Scientist: The target is a DUF7768 domain-containing protein from Candidatus Liptonbacteria.

Target sequence: MRERAFICSKVSGATPAEFERNRADMRMYARYALLRGYDPEATGDYYCNLLDDFSPEERALGLALGRERLERCAWVIVVTDDRGVSSGMQGDIDHARSKEVKLHWVPRSMVVAWLEENDPAFARWREANTPRLCICERKD

Starting binder: MSREDAERLVRRAVEKFGLSEEEERILRRALEILEEEGLDKAFFYITDSPSFASSLADGKIDAEELYQLLREYYRR

Predicted structure:
Amino acid sequence: MRERAFICSKVSGATPAEFERNRADMRMYARYALLRGYDPEATGDYYCNLLDDFSPEERALGLALGRERLERCAWVIVVTDDRGVSSGMQGDIDHARSKEVKLHWVPRSMVVAWLEENDPAFARWREANTPRLCICERKD
Amino acid sequence: MSREDAERLVRRAVEKFGLSEEEERILRRALEILEEEGLDKAFFYITDSPSFASSLADGKIDAEELYQLLREYYRR
């Protein structure tokens, strides 16, 4: 049986383009976790389909609902990059610690390198799941 | 990795992250793992340890910086 893993990575961005890149990255991290044998939850990306992350009130609701799902997971997979740990990520980490959910740390560069080496479908999957100038590829 | 390269890496990490004596020991063992099993397993050996886990969660050690440090030596 696969253990459930909450994907903890940066979602919010200063611009819509950064926001959409962060969301696509979270889906890539979920694919990594899936191929490594977890049952991943890209909860932050999911709630951004339902809520306006640029609205403080709706972002707060999404974070709260995400943490309720987090505490039911066996793992939190924290994916970091050169921006470090964001405030939203730190909140998830703190919540995981308070609920004694295990943390597993993976740098973004490790995720990408592993997928490039070990996932023969990665290039095609990434093409279909990364934002372009065209809006349509992101909203499935 | 030569003994000199390993010592240089350890000194850089201790200085950069302010590692405790226990964290330094863990890092030294991870370098053996790096040689035998590769970069990813060495990284996870470090970050899954209780003392490093605490430092990562508190923000005292940056996981990406730690990974890049190990990767520099692995590429050699």

Every structure and outcome here comes from computational prediction rather than measurement.

What does F43I do? Binder F43, in helix 3, rests against the target's P107 and M110.

Colleague: The variant ranks far lower, with no reliable placement on the target. Isoleucine keeps the hydrophobicity but loses the flat ring, which may suit the proline and methionine surface.

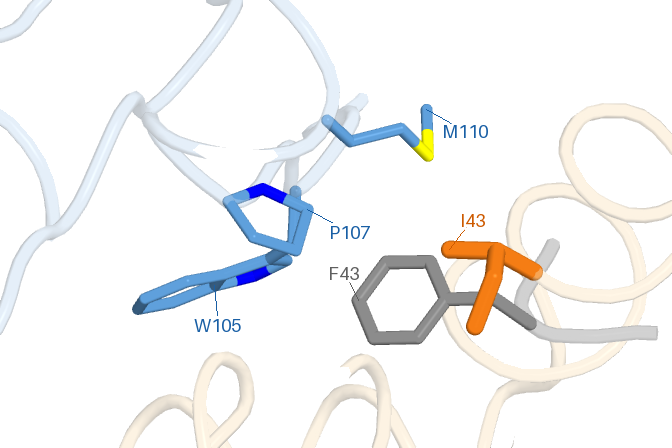
F43I beside target W105, P107 and M110, with the old side chain gray, the new one orange and target residues blue. The close-ups each come from a single predicted structure, whose polar contacts are dashed; the text follows the consensus of the predictions, so the two can differ.

Scientist: And A57F with R71Y? In helix 4, A57 contacts target R97 and makes a backbone hydrogen bond with Q90. R71, in helix 5, grazes target S109.

Colleague: The predicted effect is strongly negative, and the pose becomes uncertain. Phenylalanine could crowd the alanine's close approach, though either edit may be responsible.

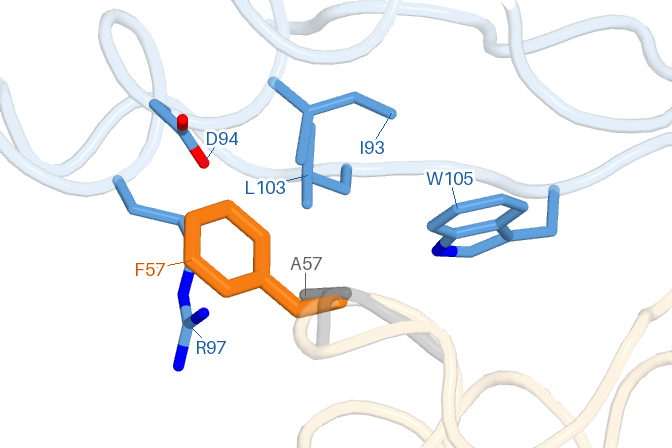
A57F overlaid on the earlier pose, near target I93, R97 and W105.

Scientist: What about L56M and Q68D? L56, in helix 4, leans on target W105, while Q68, in helix 5, hydrogen-bonds to target S109.

Colleague: Predicted binding is greatly reduced, with no dependable model of the complex. Methionine is more flexible than leucine, and aspartate is charged and shorter than glutamine. Their effects can't be separated.

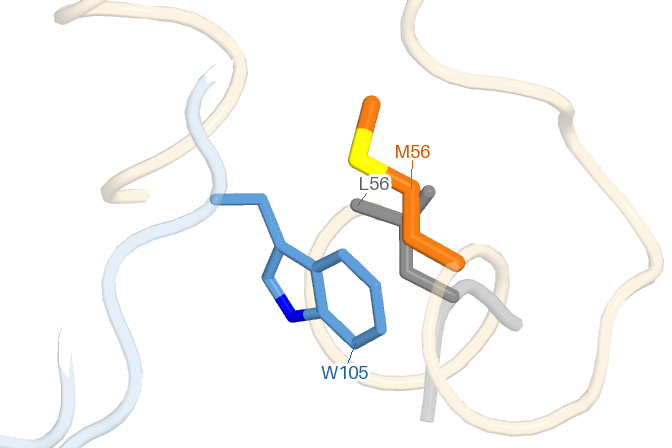
L56M beside target W105.

Scientist: Y67, in helix 5, covers target P107 and M110. How does Y67M fare?

Colleague: It is computed to be highly unfavorable, leaving the binder's position unclear. A flexible chain probably substitutes poorly for a broad ring here.

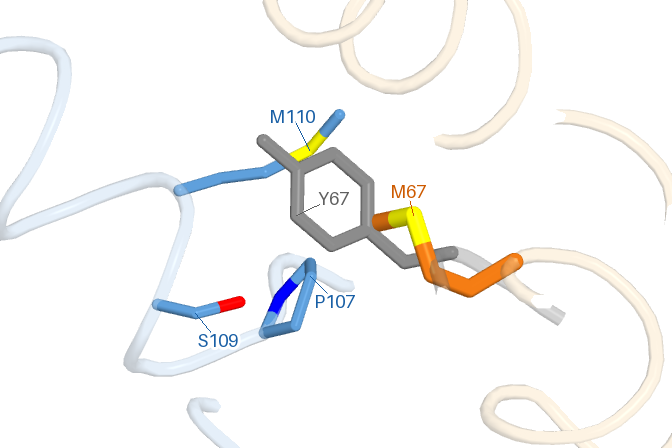
Y67M near target P107, S109 and M110.

Scientist: Take S54Y with E64K. S54, in helix 4, brushes target R97. E64, in helix 5, touches target D81 and hydrogen-bonds to S109.

Colleague: That pair ranks much lower and yields no trustworthy pose. Added bulk at 54 or reversed charge at 64 could be the cause.

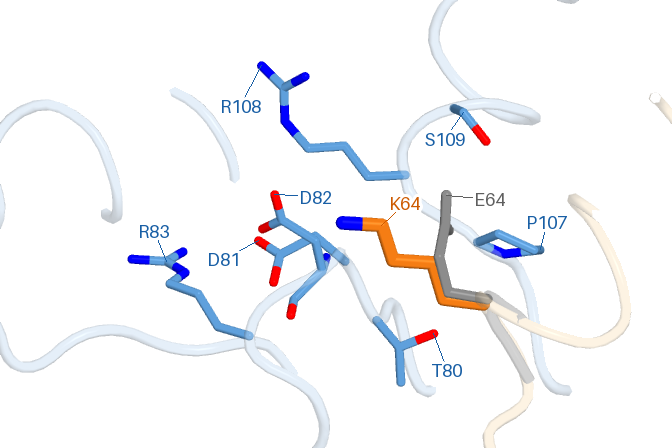
E64K overlaid on the earlier pose, near target D81, R108 and S109.

Scientist: Returning to the ring against target P107 and M110, what happens with F43L?

Colleague: It is predicted to bind far worse, without a settled placement. Leucine fares like isoleucine, suggesting that hydrophobicity alone is insufficient.

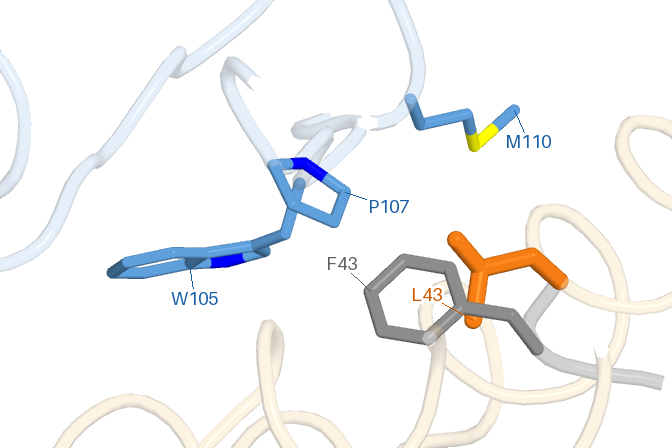
F43L beside target W105, P107 and M110.

Scientist: How about D40W and E64T? D40, in helix 3, touches target M110, and E64 meets target D81 and S109.

Colleague: The predicted effect is sharply negative, and the arrangement is unresolved. Tryptophan may be too bulky, or threonine too short to replace glutamate.

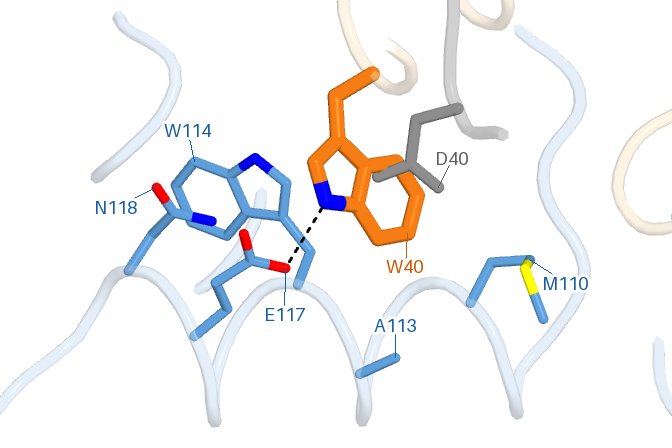
D40W near target M110, W114 and E117.

Scientist: What of F44R with A57E? F44, in helix 3, lies against target H104 and M110, and A57 sits by target Q90 and R97.

Colleague: Together they are computed to be very unfavorable, with no convincing pose. Both put charge into nonpolar contacts, possibly at the cost of shedding water. The nearby target arginine doesn't rescue the pair.

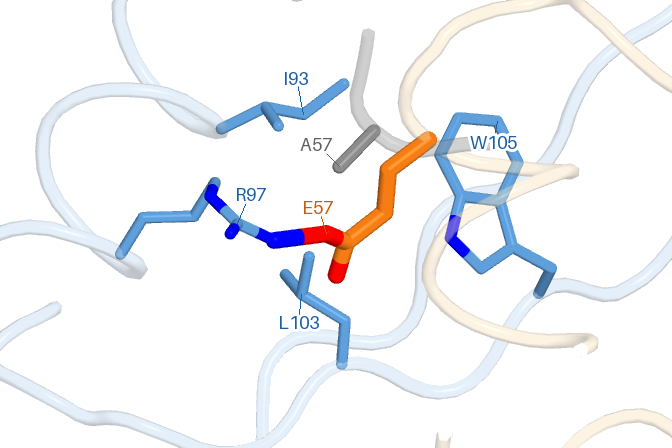
A57E near target I93, R97 and W105.

Scientist: Consider D40E and D48E, both in helix 3. D40 touches target M110, while D48 only skims target H104.

Colleague: Predicted binding is improved, making this the running best. E40 keeps the M110 contact and forms a salt bridge with target R36, while E48 still only skims H104. Glutamate's extra reach at 40 plausibly helps, but neither edit is tested alone.

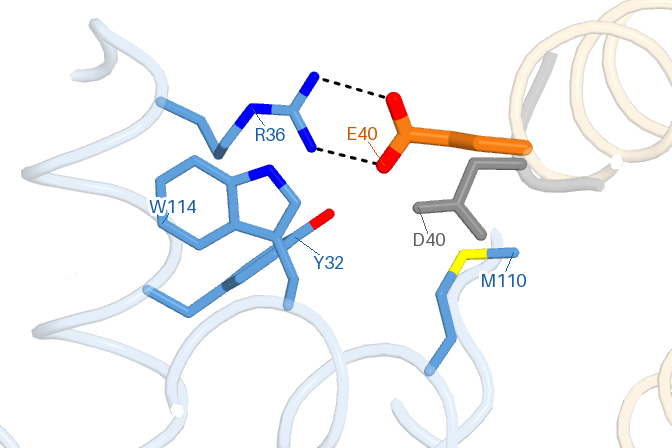
D40E near target R36, M110 and W114.

Scientist: In that design, Y67 contacts target P107, S109 and M110. What does Y67A do?

Colleague: It ranks lower than the running best. Alanine reaches only P107. Binder L39 now touches M110, and binder R71 replaces Q68 in bonding to S109, apparently without making up for the ring. The contacts don't explain why methionine's earlier drop is larger, though that variant has a different parent.

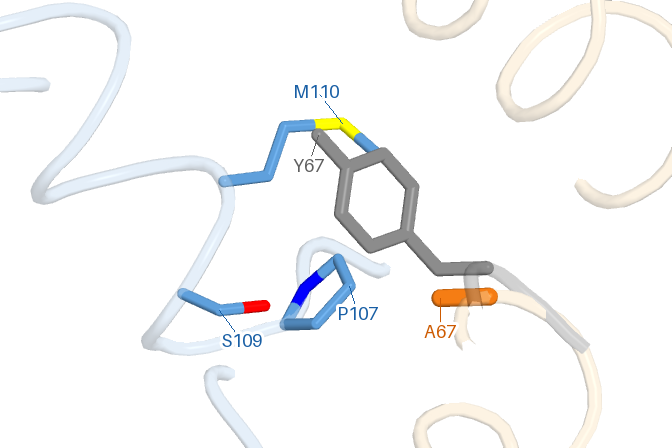
Y67A near target P107, S109 and M110.

Scientist: And L56R, changing the leucine that lies against target W105?

Colleague: Predicted binding falls steeply, and no reliable pose emerges. Arginine can stack on tryptophan, but its length and charge probably fit this nonpolar contact poorly.

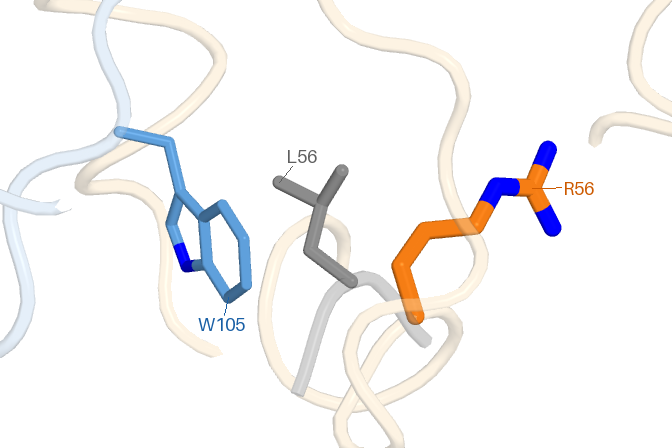
L56R beside target W105.

Scientist: Suppose F43V comes with A63F. F43 covers target P107 and M110, while A63, in helix 5, lightly touches target T80, W105 and P107.

Colleague: The predicted effect is negative. V43 retains only M110, F63 contacts target W105, V106 and P107, and binder T47 meets W105. The new ring may partly compensate for the lost one, but its contribution isn't isolated.

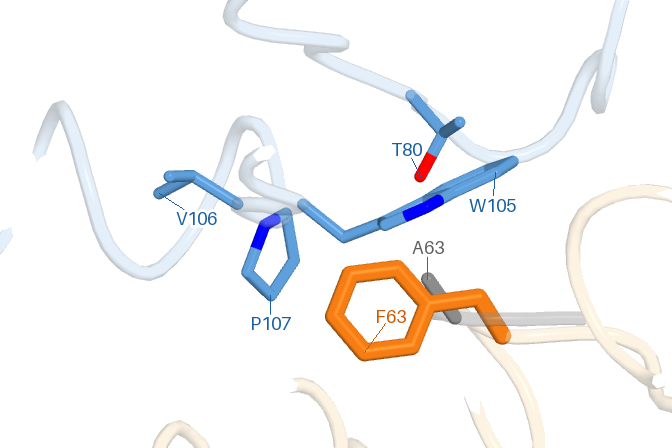
A63F near target T80, W105, V106 and P107.

Scientist: What about L56V with Y67W? L56 rests on target W105, and Y67 on target P107, S109 and M110.

Colleague: Predicted binding is essentially unchanged, so the running best stays. V56 keeps W105, while W67 keeps P107 and M110 and hydrogen-bonds to S109. Binder E64 and Q68 lose their bonds to S109, binder F43 and T47 gain W105, and binder E48 bonds to target H104. Keeping a branched hydrophobe and an aromatic ring seems tolerable, although opposing effects could cancel.

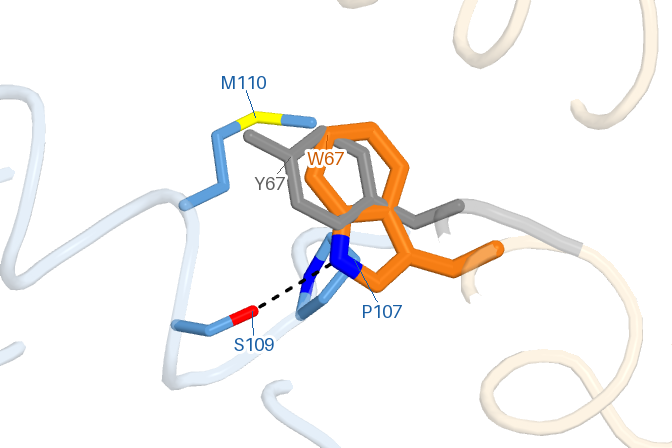
Y67W near target P107, S109 and M110.

Scientist: A53, in helix 4, has no steady contact with the target. How does A53N do?

Colleague: It ranks higher and becomes the running best. N53 hydrogen-bonds to the backbone of target L103, and binder E48 gains a bond to target H104. Asparagine's amide likely engages the target's strand where a methyl group cannot.

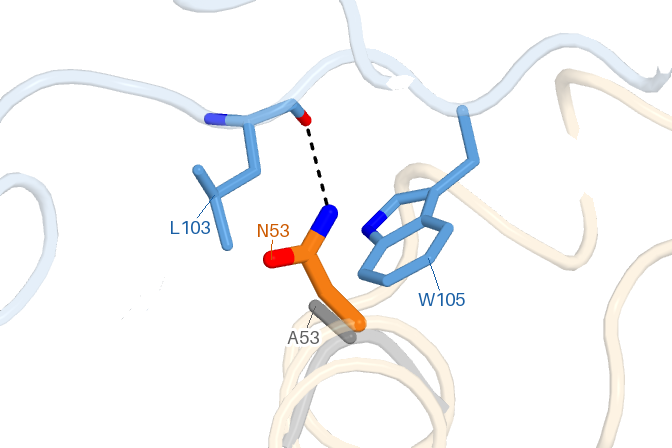
A53N near target L103 and W105.

Scientist: Now F43H with E48L? F43 sits against target P107 and M110, and E48 has that hydrogen bond to target H104.

Colleague: The pair is computed to be favorable and carries forward as the running best. H43 keeps both contacts and hydrogen-bonds to the backbone of target W105. L48 trades the H104 bond for nonpolar contact with target W75. Binder T47 and A63 settle against W105, A63 also meets target T80, and binder E64 loses its S109 bond. Histidine offers a flat ring that can hydrogen-bond, which may suit the site, but the gain belongs to the pair.

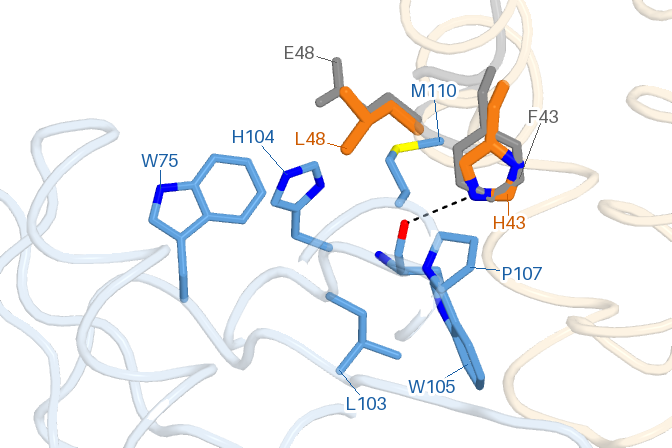
F43H and E48L near target W75, H104, W105, P107 and M110.

Scientist: What happens with E40D and A57S? E40 pairs with target R36 and touches M110, while A57 meets target Q90 and R97.

Colleague: This variant ranks far lower, with its placement uncertain. Aspartate may fall short of R36, yet the starting design has a pose with D40. That casts suspicion on serine's polar hydroxyl without proving it responsible.

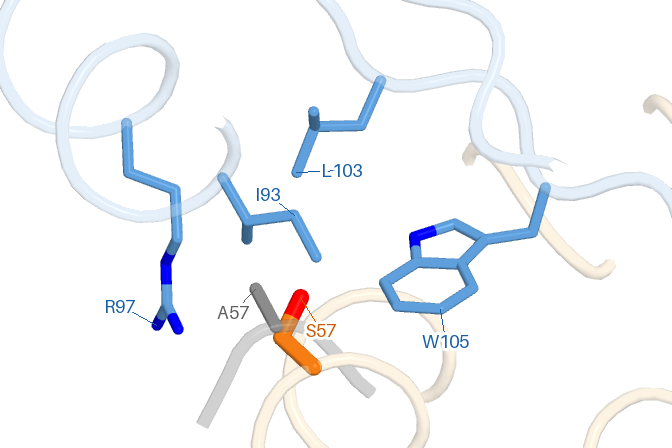
A57S near target I93, R97 and W105.

Scientist: And E40Q with A57V, altering those same contacts with target R36, M110, Q90 and R97?

Colleague: It is predicted to bind much worse, and no dependable pose remains. Glutamine lacks the salt bridge's charge, while valine adds branching beside the backbone and suits helices less well. Either could matter.

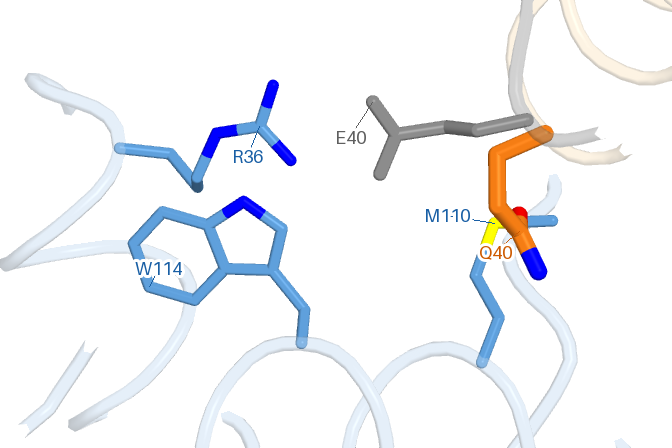
E40Q overlaid on the earlier pose, near target R36, M110 and W114.

Scientist: What about L56A with A57V, where L56 touches target W105 and A57 meets target Q90 and R97?

Colleague: The predicted effect is strongly negative, leaving the complex poorly defined. Alanine may leave a gap against W105, while valine may crowd the neighboring contact.

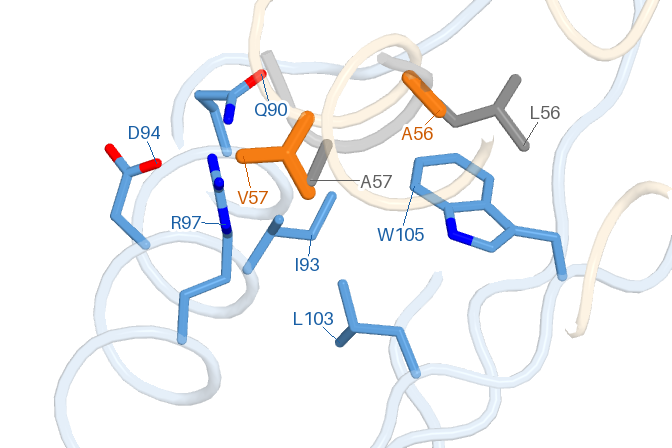
L56A and A57V overlaid on the earlier pose, near target Q90, R97 and W105.

Scientist: Which design is best overall?

Colleague: The one carrying D40E, F43H, D48L and A53N relative to the start. It ranks far higher than the starting binder, and its predicted interface is confident.

Final binder: MSREDAERLVRRAVEKFGLSEEEERILRRALEILEEEGLEKAHFYITLSPSFNSSLADGKIDAEELYQLLREYYRR

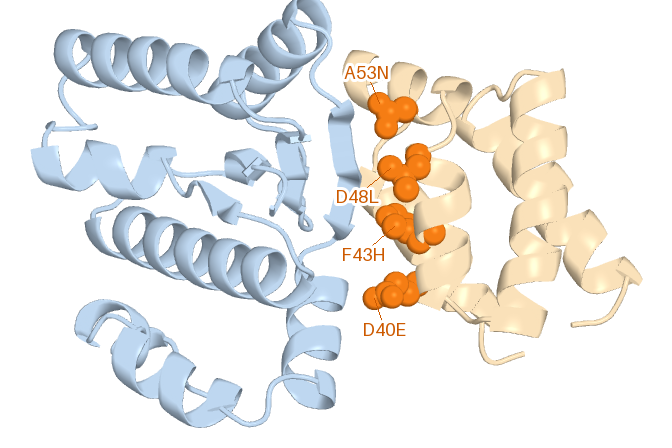
The whole final complex, with the target pale blue, the binder pale orange and side chains that differ from the start as orange spheres.

Scientist: So what does this target want from a binder?

Colleague: The predictions favor rings at binder positions 43 and 67 against target P107 and M110, with histidine at 43 also reaching the W105 backbone. They favor a branched hydrophobe at 56 against W105 and asparagine at 53 for the L103 backbone. Glutamate at 40, pairing with R36, and leucine at 48, against W75, each come from paired edits. The best design also keeps F44 against target H104, V106 and M110, A57 against Q90 and R97, E64 against D81, and S54 and D58 bonded to R97.

They disfavor aliphatic side chains at 43 or 67 and arginine at 56. Alanine looks safest at 57, since every replacement ranks far lower, though always alongside another edit.